User: What surface of the target, a bacterial S4 domain protein, does this antibody Fv cover?

Target: MEKLAVQIETEYITLTNLLKYAGVVMSGGQAHELIEAGFVSLNGQTVLEKRKKIRAGDEVTVKGMAAITVSNEN

Starting design: VH: QVQLVQSGAEVKKPGASVKVSCKASGYTFTGHAINWVRQAPGQGLEWMGWIIPSDGGTNYAQKVQGRVTMTADTSTSTAYMDLRSLRSDDTAVYYCARRSVIRDSIVLDVWGQGTTVTVSS VL: DIVMTQTPLSLSVTPGQPASISCKSSQSLLEDDGENDLYWYLQKPGQPPQLLIYKASNRASGVPDRFSGSGSGTDFTLKISRVEAEDVGIYYCMQGLTLPYTFGQGTKVEIK

Predicted starting complex, target first:
Amino acid sequence: MEKLAVQIETEYITLTNLLKYAGVVMSGGQAHELIEAGFVSLNGQTVLEKRKKIRAGDEVTVKGMAAITVSNEN
Amino acid sequence: QVQLVQSGAEVKKPGASVKVSCKASGYTFTGHAINWVRQAPGQGLEWMGWIIPSDGGTNYAQKVQGRVTMTADTSTSTAYMDLRSLRSDDTAVYYCARRSVIRDSIVLDVWGQGTTVTVSS
Amino acid sequence: DIVMTQTPLSLSVTPGQPASISCKSSQSLLEDDGENDLYWYLQKPGQPPQLLIYKASNRASGVPDRFSGSGSGTDFTLKISRVEAEDVGIYYCMQGLTLPYTFGQGTKVEIK
């Protein structure tokens, strides 16, 4: 399982775009498949919302693929 | 401020390799992927791939798959693009660009100055 | 790969006059959130590309309001309401919907 760190310069990024931005998926459709299948969790809890807002300090885990730590660029 | 500074121009013969560097400053290098985009003379822009410095993950455009290696050195905040088995149609200006997010949109927000690679017999 | 087609490939514009550039994609760039993954870049003479418009219609920071983007699906337009000397360069549309990212051929804008 890959450990990824990403920086965002805005208040949030949506879950679908986070998976694209972190390079876990190549398209929004691939992100939706993972989310719908229940493979994605936010701070230890499964998330099925494709547009869940993810903020600095959050950790998103994609089962068997990656753990993504999100922070602000200062 | 965020800046990407690339290595200087290269002249190569067909069959050789070229390694272009892209040194980042002004931001957390491991937080953003570095993309490589090239521009042949008189032509448009062609995306070549990216490197994710935090884990070394890459994605390459199919057209250059098998001939390109993209790497990152986190200790020097420098990304590299190594293109092998050069052909004359690899003659181009090669740009590195930082991938970032603004208002939930994934963009290439900062670009290096470009590196001219000329491949000629 | 998604093919991006720009028209015209070249524009010669009197200063202060409008310019309009069309970009068409081989498939829809509209996502299920109602946004289009379409971007506009300007490459001024001797410079790298710079971001002008993201998600079809939003100006990047520092971009003057004489630049506007519009369109949805497969048809997109960049408009410059009054072309100034600093607007000279090559304009590219890019799709970010899926990898590989692909660009239009570019539209060269000149002052006559």
């Amino acid at each position: 399982m890959e450990k990824l760190a990403v920086q965002i310069e805005t208040e949030y990024i949506t879950l679908t775009n986070l998976l694209k931005y972190a390079g876990v998926v190549m398209s929004g459709g691939q992100a939706h498949e993972l989310i719908e299948a229940g493979f994605v969790s936010l701070n230890g809890q499964t998330v099925l919302e494709k547009r869940k807002k993810i903020r600095a300090g959050d950790e998103v885990t994609v089962k068997g693929m990656a753990a993504i730590t999100v922070s602000n660029e200062n | 401020q965020v800046q990407l500074v690339q290595s200087g121009a290269e002249v190569k013969k067909p069959g050789a390799s070229v390694k272009v560097s892209c040194k980042a400053s002004g931001y957390t290098f491991t937080g953003h992927a570095i993309n490589w985009v090239r521009q042949a003379p008189g032509q448009g822009l062609e995306w070549m791939g990216w490197i994710i410095p935090s884990d070394g993950g890459t994605n390459y455009a199919q057209k250059v798959q098998g001939r390109v290696t993209m790497t990152a050195d986190t200790s020097t905040s420098t990304a590299y693009m190594d293109l092998r088995s050069l052909r004359s149609d690899d003659t181009a200006v090669y740009y590195c660009a930082r991938r970032s997010v603004i208002r939930d949109s994934i963009v290439l927000d900062v670009w290096g100055q470009g590196t001219t690679v000329t491949v000629s017999s | 790969d998604i093919v991006m087609t720009q028209t015209p490939l070249s524009l010669s514009v009197t200063p202060g006059q409008p310019a309009s550039i069309s970009c068409k994609s081989s498939q829809s760039l509209l996502e299920d959130d109602g946004e289009n993954d379409l971007y506009w870049y300007l490459q001024k003479p001797g410079q790298p590309p710079q971001l002008l418009i993201y998600k079809a219609s939003n100006r990047a920071s520092g971009v003057p309001d004489r630049f506007s983007g519009s369109g949805s699906g497969t048809d997109f337009t960049l408009k410059i309401s009054r072309v100034e000397a600093e607007d000279v360069g090559i304009y590219y549309c890019m799709q970010g919907l899926t990898l590989p990212y692909t660009f239009g051929q570019g539209t060269k804008v000149e002052i006559k």

Advisor: It covers the strand around L4 and Q7, the helix carrying N17, K20 and Y21, and loop residues including E9, T14, M26 and R51. The heavy chain lies along the strand and helix, while the light chain meets K20, M26 and R51. Numbering is sequential along each chain. Every structure and outcome discussed here is computed rather than measured.

User: What does heavy-chain D104H do to the starting design?

Advisor: D104, in CDR-H3, sits against target T14 and N17, hydrogen bonding to both side chains and to the T14 backbone. Histidine is predicted to destabilize the complex severely. The candidate has no reliable pose, so its contacts are unknown, but the ring probably cannot reproduce the aspartate's bonds. The start remains the incumbent, the best design so far.

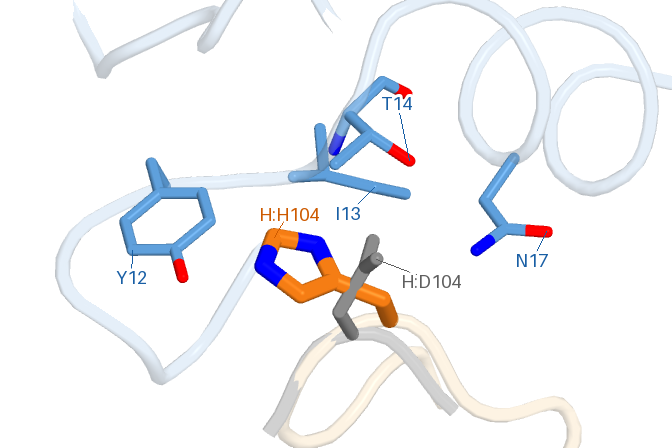
Heavy-chain D104H is overlaid on the incumbent's pose, with the old side chain gray, the new one orange and target residues, including T14 and N17, blue. Each close-up shows one of several predicted models, with close polar atoms joined by dashes; a bond that most other predictions lack is treated as absent in the text.

User: What about heavy-chain I102D, in the same loop?

Advisor: I102 only grazes target T10. Predicted binding is far weaker with aspartate, and no dependable pose emerges. So slight a contact doesn't explain this; the new charge may repel nearby target E9 or disturb the loop.

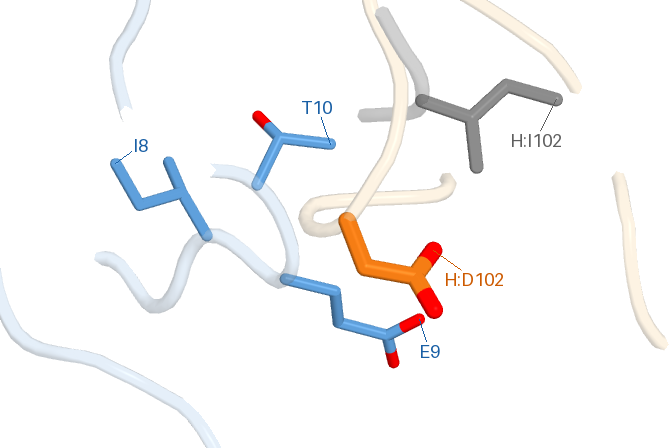
Heavy-chain I102D is overlaid on the incumbent's pose beside target I8, E9 and T10.

User: How does heavy-chain G31D fare?

Advisor: G31, in CDR-H1, shares a backbone-to-backbone hydrogen bond with target Q7. The edit is predicted to destabilize the complex. Aspartate rests against Q7 without that bond, heavy-chain T28 loses target Q7 and E73, and heavy-chain R98 loses its salt bridge to target E9. Glycine probably lets the loop approach the strand closely.

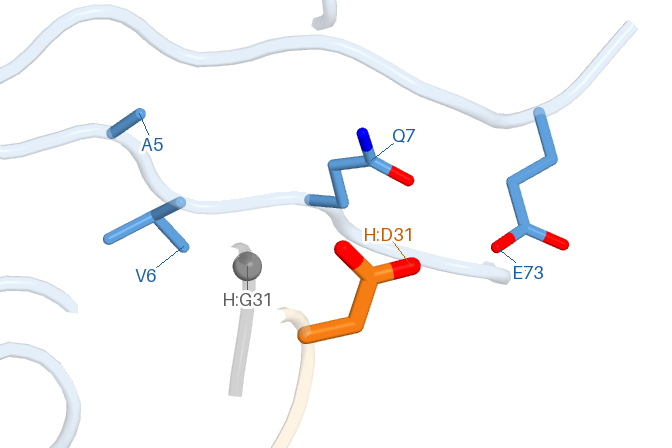
Heavy-chain G31D appears with target A5, V6, Q7 and E73.

User: And heavy-chain D104R?

Advisor: This replaces the aspartate bonded to target T14 and N17. Predicted binding is much weaker, and the candidate cannot be placed with confidence. Arginine is longer and donates hydrogen bonds where aspartate accepts them, which likely breaks the network.

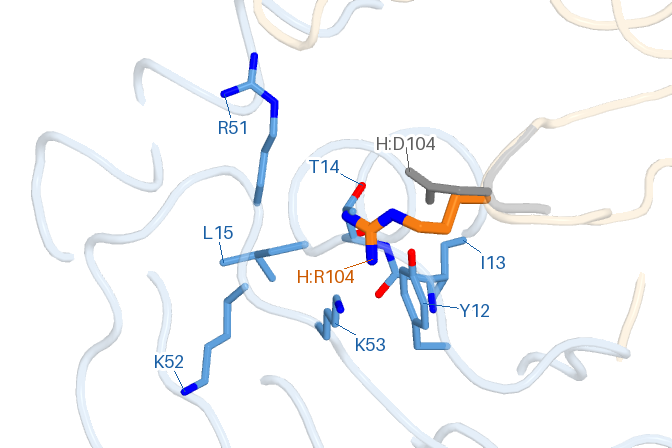
Heavy-chain D104R is overlaid on the incumbent's pose near target T14, R51, K52 and K53.

User: What happens with heavy-chain D55N?

Advisor: D55, in CDR-H2, touches target L4 and lies near the likewise negative E2. The edit is predicted to stabilize the complex greatly, and this candidate becomes the incumbent. Asparagine keeps the L4 contact and hydrogen bonds to E2. Elsewhere, light-chain E31 and D33 gain salt bridges to target R51, and heavy-chain T28 adds a hydrogen bond to target E73. The likely cause is relief of charge repulsion with little change in shape.

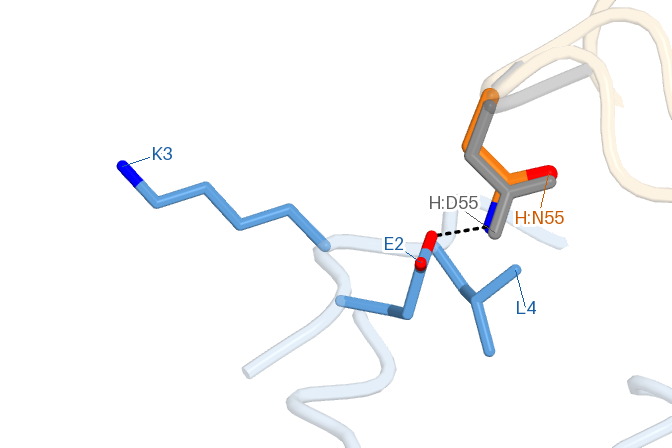
Heavy-chain D55N appears with target E2, K3 and L4.

User: How does light-chain T98D compare?

Advisor: T98, in CDR-L3, hydrogen bonds to the backbone of target M26. Predicted binding is about the same, so the incumbent stays. Aspartate merely brushes target M26, S27 and G28, suggesting that the threonine's bond contributes little.

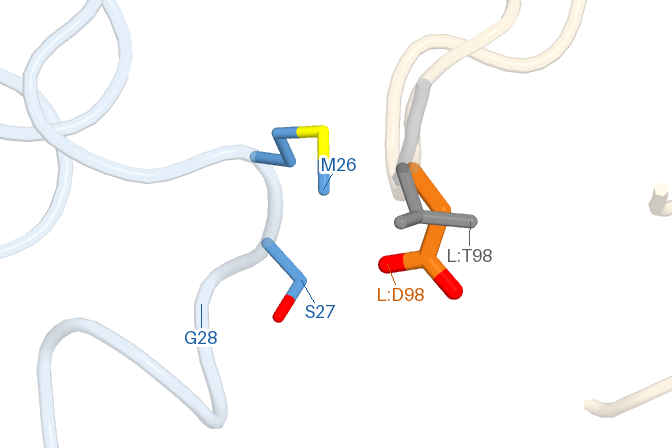
Light-chain T98D is shown beside target M26, S27 and G28.

User: What does light-chain D32E do?

Advisor: D32, in CDR-L1, leans on target H32 and forms a salt bridge with target R51. Predicted stability is essentially unchanged, and the edit is not kept. Glutamate still meets H32 but pairs with target K50, while light-chain E31 also loses R51. This basic patch seems to accept more than one arrangement of acids.

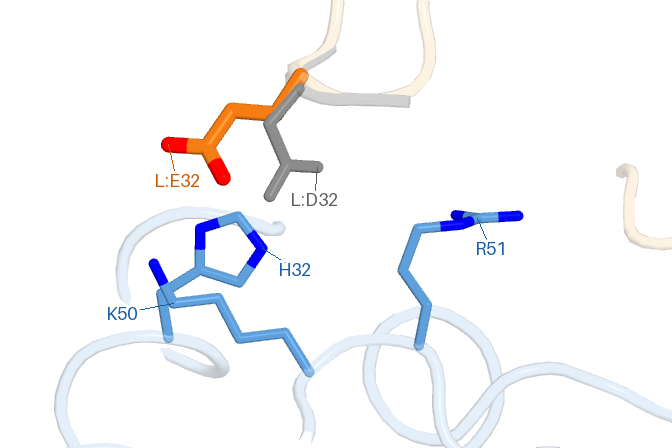
Light-chain D32E appears with target H32, K50 and R51.

User: What about heavy-chain D104L?

Advisor: The incumbent's aspartate still bonds to target T14 and N17. Leucine is predicted to destabilize the complex drastically, leaving no trustworthy pose. It branches like aspartate, but its side chain cannot hydrogen bond. Together with histidine and arginine, it points to a need for a compact carboxylate here.

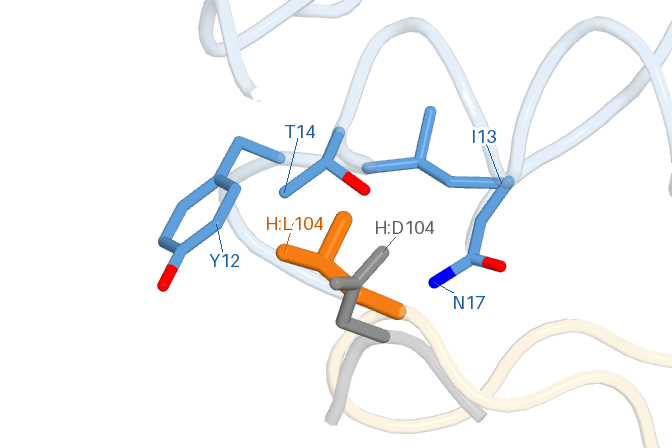
Heavy-chain D104L is overlaid on the incumbent's pose near target Y12, I13, T14 and N17.

User: And heavy-chain I52W?

Advisor: I52, in CDR-H2, scarcely reaches target L4, A22 and G23. Predicted binding is stronger, so the edit joins D55N in the incumbent. Tryptophan lies against target L4, V6, Y21 and A22 and hydrogen bonds to the A22 backbone. Heavy-chain N55 gives up L4 and gains a bond to the backbone of target K3. The large ring probably covers a hydrophobic patch that isoleucine leaves open.

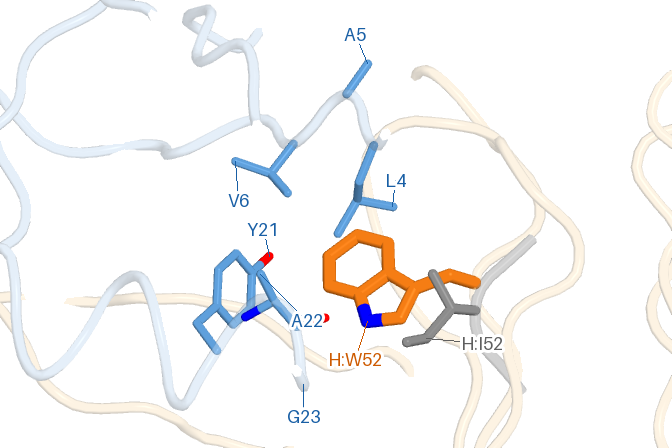
Heavy-chain I52W is shown with target L4, V6, Y21 and A22.

User: How does light-chain L97I fare?

Advisor: L97, in CDR-L3, hydrogen bonds through its backbone to target K20. Predicted binding hardly moves, and leucine stays. Isoleucine only skims K20 and target M26 through G28, and light-chain D33 loses its salt bridge to target R51. Neither lost interaction appears decisive.

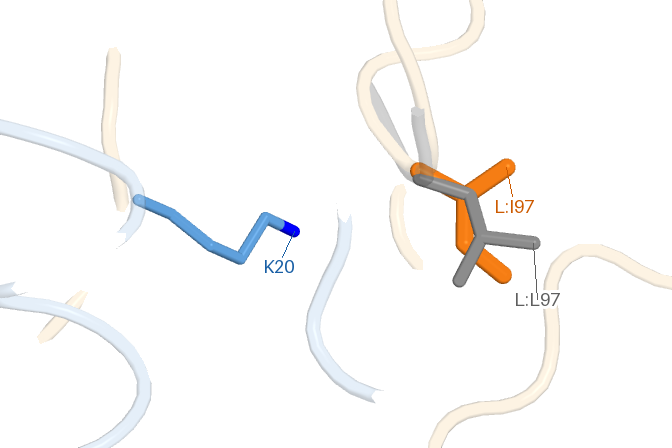
Light-chain L97I appears beside target K20.

User: What happens with heavy-chain R99L?

Advisor: R99, in CDR-H3, rests on target Y21 and hydrogen bonds to the backbones of K20 and Y21. Leucine is predicted to stabilize the complex and is carried forward. It keeps the Y21 contact without those bonds. Heavy-chain W52 shifts its hydrogen bond from the backbone of target A22 to that of Y21, and light-chain E31 regains target R51. Leucine may suit the tyrosine ring while avoiding the cost of burying a positive charge near K20.

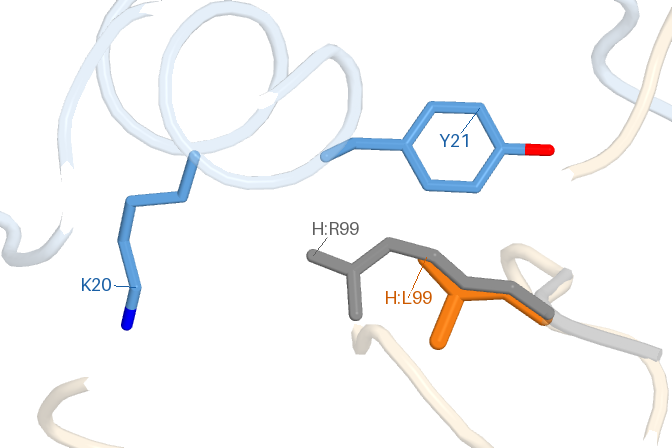
Heavy-chain R99L is shown with target K20 and Y21.

User: What about heavy-chain S54M?

Advisor: S54, in CDR-H2, lightly touches target L4 and A5. The candidate is level with the incumbent in predicted binding and is set aside. Methionine makes fuller contact with both residues, while heavy-chain H32 trades a hydrogen bond to target E9 for one to E73. Extra contact here apparently brings no net gain.

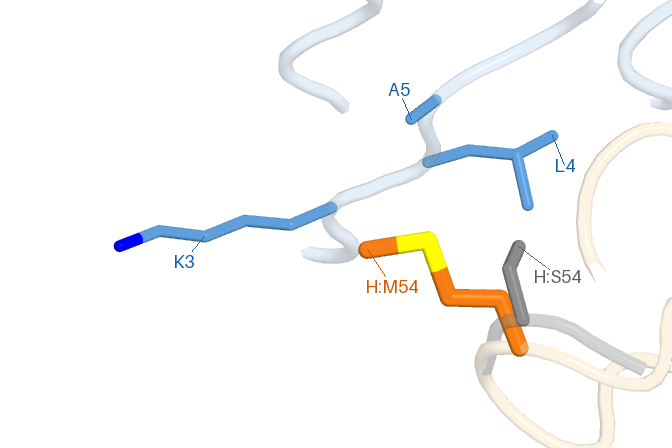
Heavy-chain S54M appears with target K3, L4 and A5.

User: And heavy-chain W50S?

Advisor: W50, also in CDR-H2, lies against target G23. Predicted stability is much the same, so the incumbent stands. Serine has no lasting target contact, but heavy-chain W52 adds a bond to the backbone of target A22, and heavy-chain V101 reaches target I8. These adjustments may offset the missing ring, or its contact may matter little.

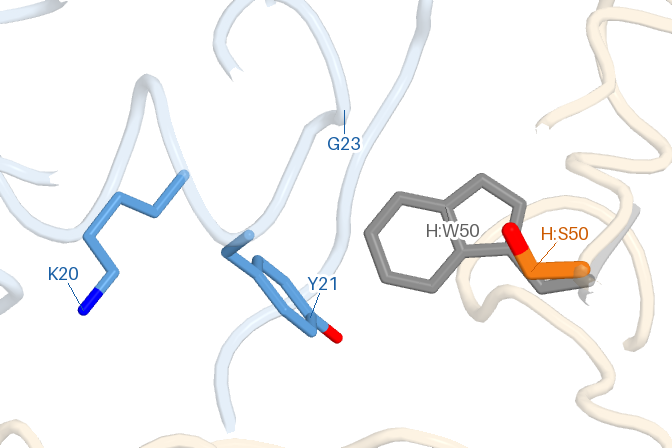
Heavy-chain W50S is shown near target K20, Y21 and G23.

User: What does heavy-chain W52Y do?

Advisor: W52 covers target L4, V6, Y21 and A22 and bonds to the Y21 backbone. Predicted binding is comparable with tyrosine, and tryptophan is retained. Tyrosine keeps all of these except the L4 contact, so a smaller aromatic ring seems sufficient.

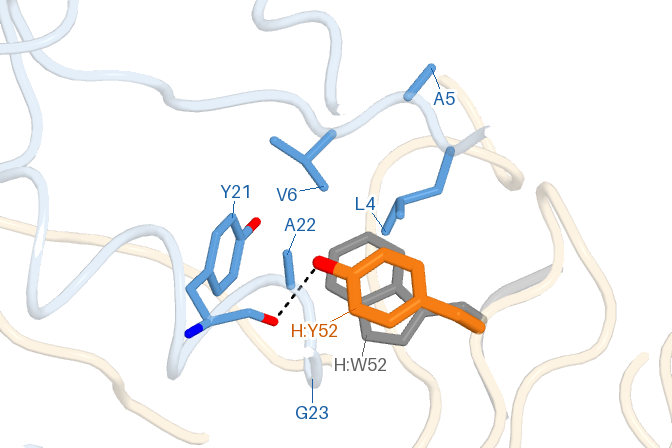
Heavy-chain W52Y appears with target L4, V6, Y21 and A22.

User: How about heavy-chain W52F?

Advisor: This replaces the same tryptophan, with its hydrophobic contacts and its bond to target Y21. No appreciable change in stability is predicted, and the incumbent stays. Phenylalanine meets target L4, Y21, A22 and G23 without a hydrogen bond, which suggests that aromatic coverage matters more than the bond.

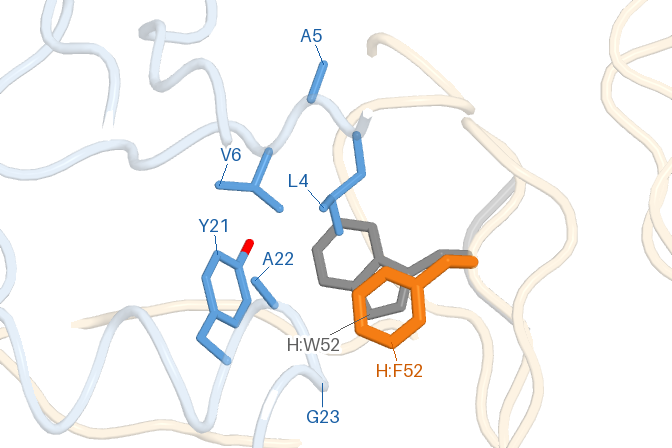
Heavy-chain W52F is shown with target L4, Y21, A22 and G23.

User: What happens with light-chain L97M?

Advisor: The backbone of L97 bonds to target K20. Predicted binding stays about even, so the edit is dropped. Like isoleucine, methionine makes only glancing contact with K20 and target M26 through G28. The position seems indifferent among these hydrophobic side chains.

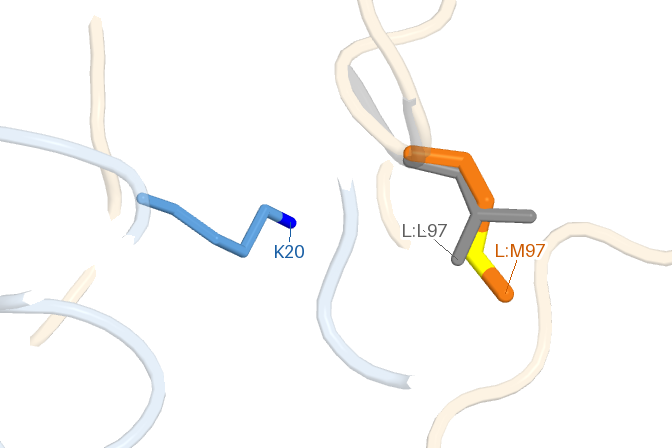
Light-chain L97M appears beside target K20.

User: And heavy-chain N55H?

Advisor: In the incumbent, N55 hydrogen bonds to the backbone of target K3. Histidine leaves predicted binding about the same and is not adopted. It loses that bond and rests on target L4, which heavy-chain W52 no longer contacts. This fits the idea that removing the negative charge counts for more than any particular bond.

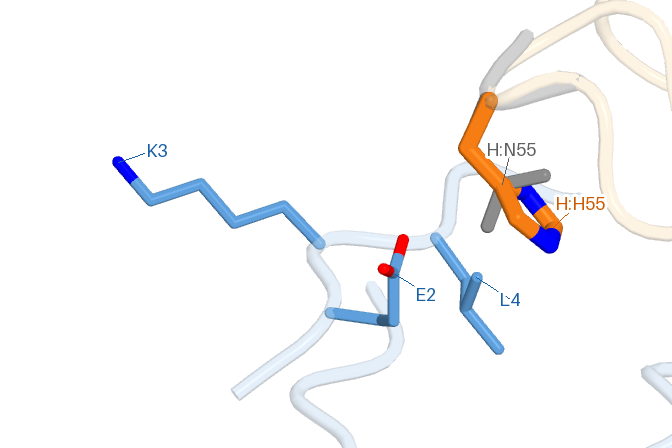
Heavy-chain N55H is shown with target E2, K3 and L4.

User: Which candidate ranks highest overall?

Advisor: The one carrying heavy-chain I52W+D55N+R99L. Its predicted binding is far stronger than the start's, and its interface is modelled with confidence.

Final design: VH: QVQLVQSGAEVKKPGASVKVSCKASGYTFTGHAINWVRQAPGQGLEWMGWIWPSNGGTNYAQKVQGRVTMTADTSTSTAYMDLRSLRSDDTAVYYCARLSVIRDSIVLDVWGQGTTVTVSS VL: DIVMTQTPLSLSVTPGQPASISCKSSQSLLEDDGENDLYWYLQKPGQPPQLLIYKASNRASGVPDRFSGSGSGTDFTLKISRVEAEDVGIYYCMQGLTLPYTFGQGTKVEIK

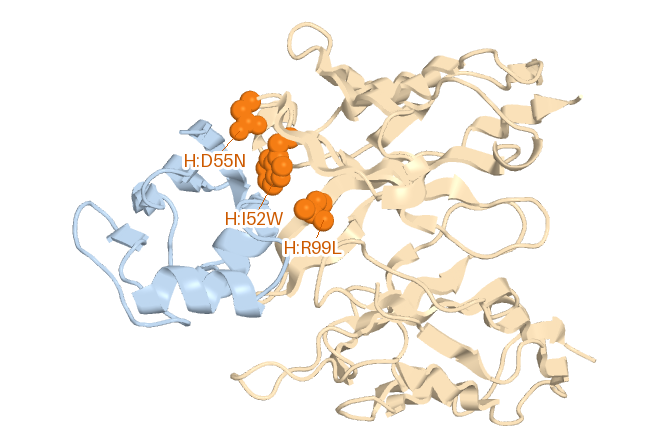
The whole final complex shows the target in pale blue and the binder in pale orange, with side chains that differ from the start as orange spheres.

User: So what does this target want from a binder?

Advisor: On the heavy chain, the predictions favor aspartate at 104 to hydrogen bond with target T14 and N17, and glycine at 31 against the backbone of target Q7. They favor an aromatic ring at 52 over the patch around target L4, Y21 and A22, leucine over arginine at 99 beside Y21, and asparagine or histidine at 55 near target E2. Heavy-chain V101 and I106 add hydrophobic contact with Y21, though no edit tests them.

On the light chain, the modelled interface sets acidic E31, D32, D33 and D37 against target K20, K50 and R51, while the CDR-L3 backbone bonds to target K20 and M26. The edits tried at light-chain 32, 97 and 98 and heavy-chain 50 and 54 make little predicted difference.

The predictions argue against replacing heavy-chain D104, and against aspartate at heavy-chain 31, 55 or 102, all of which face the target's N-terminal stretch with its acidic E2 and E9.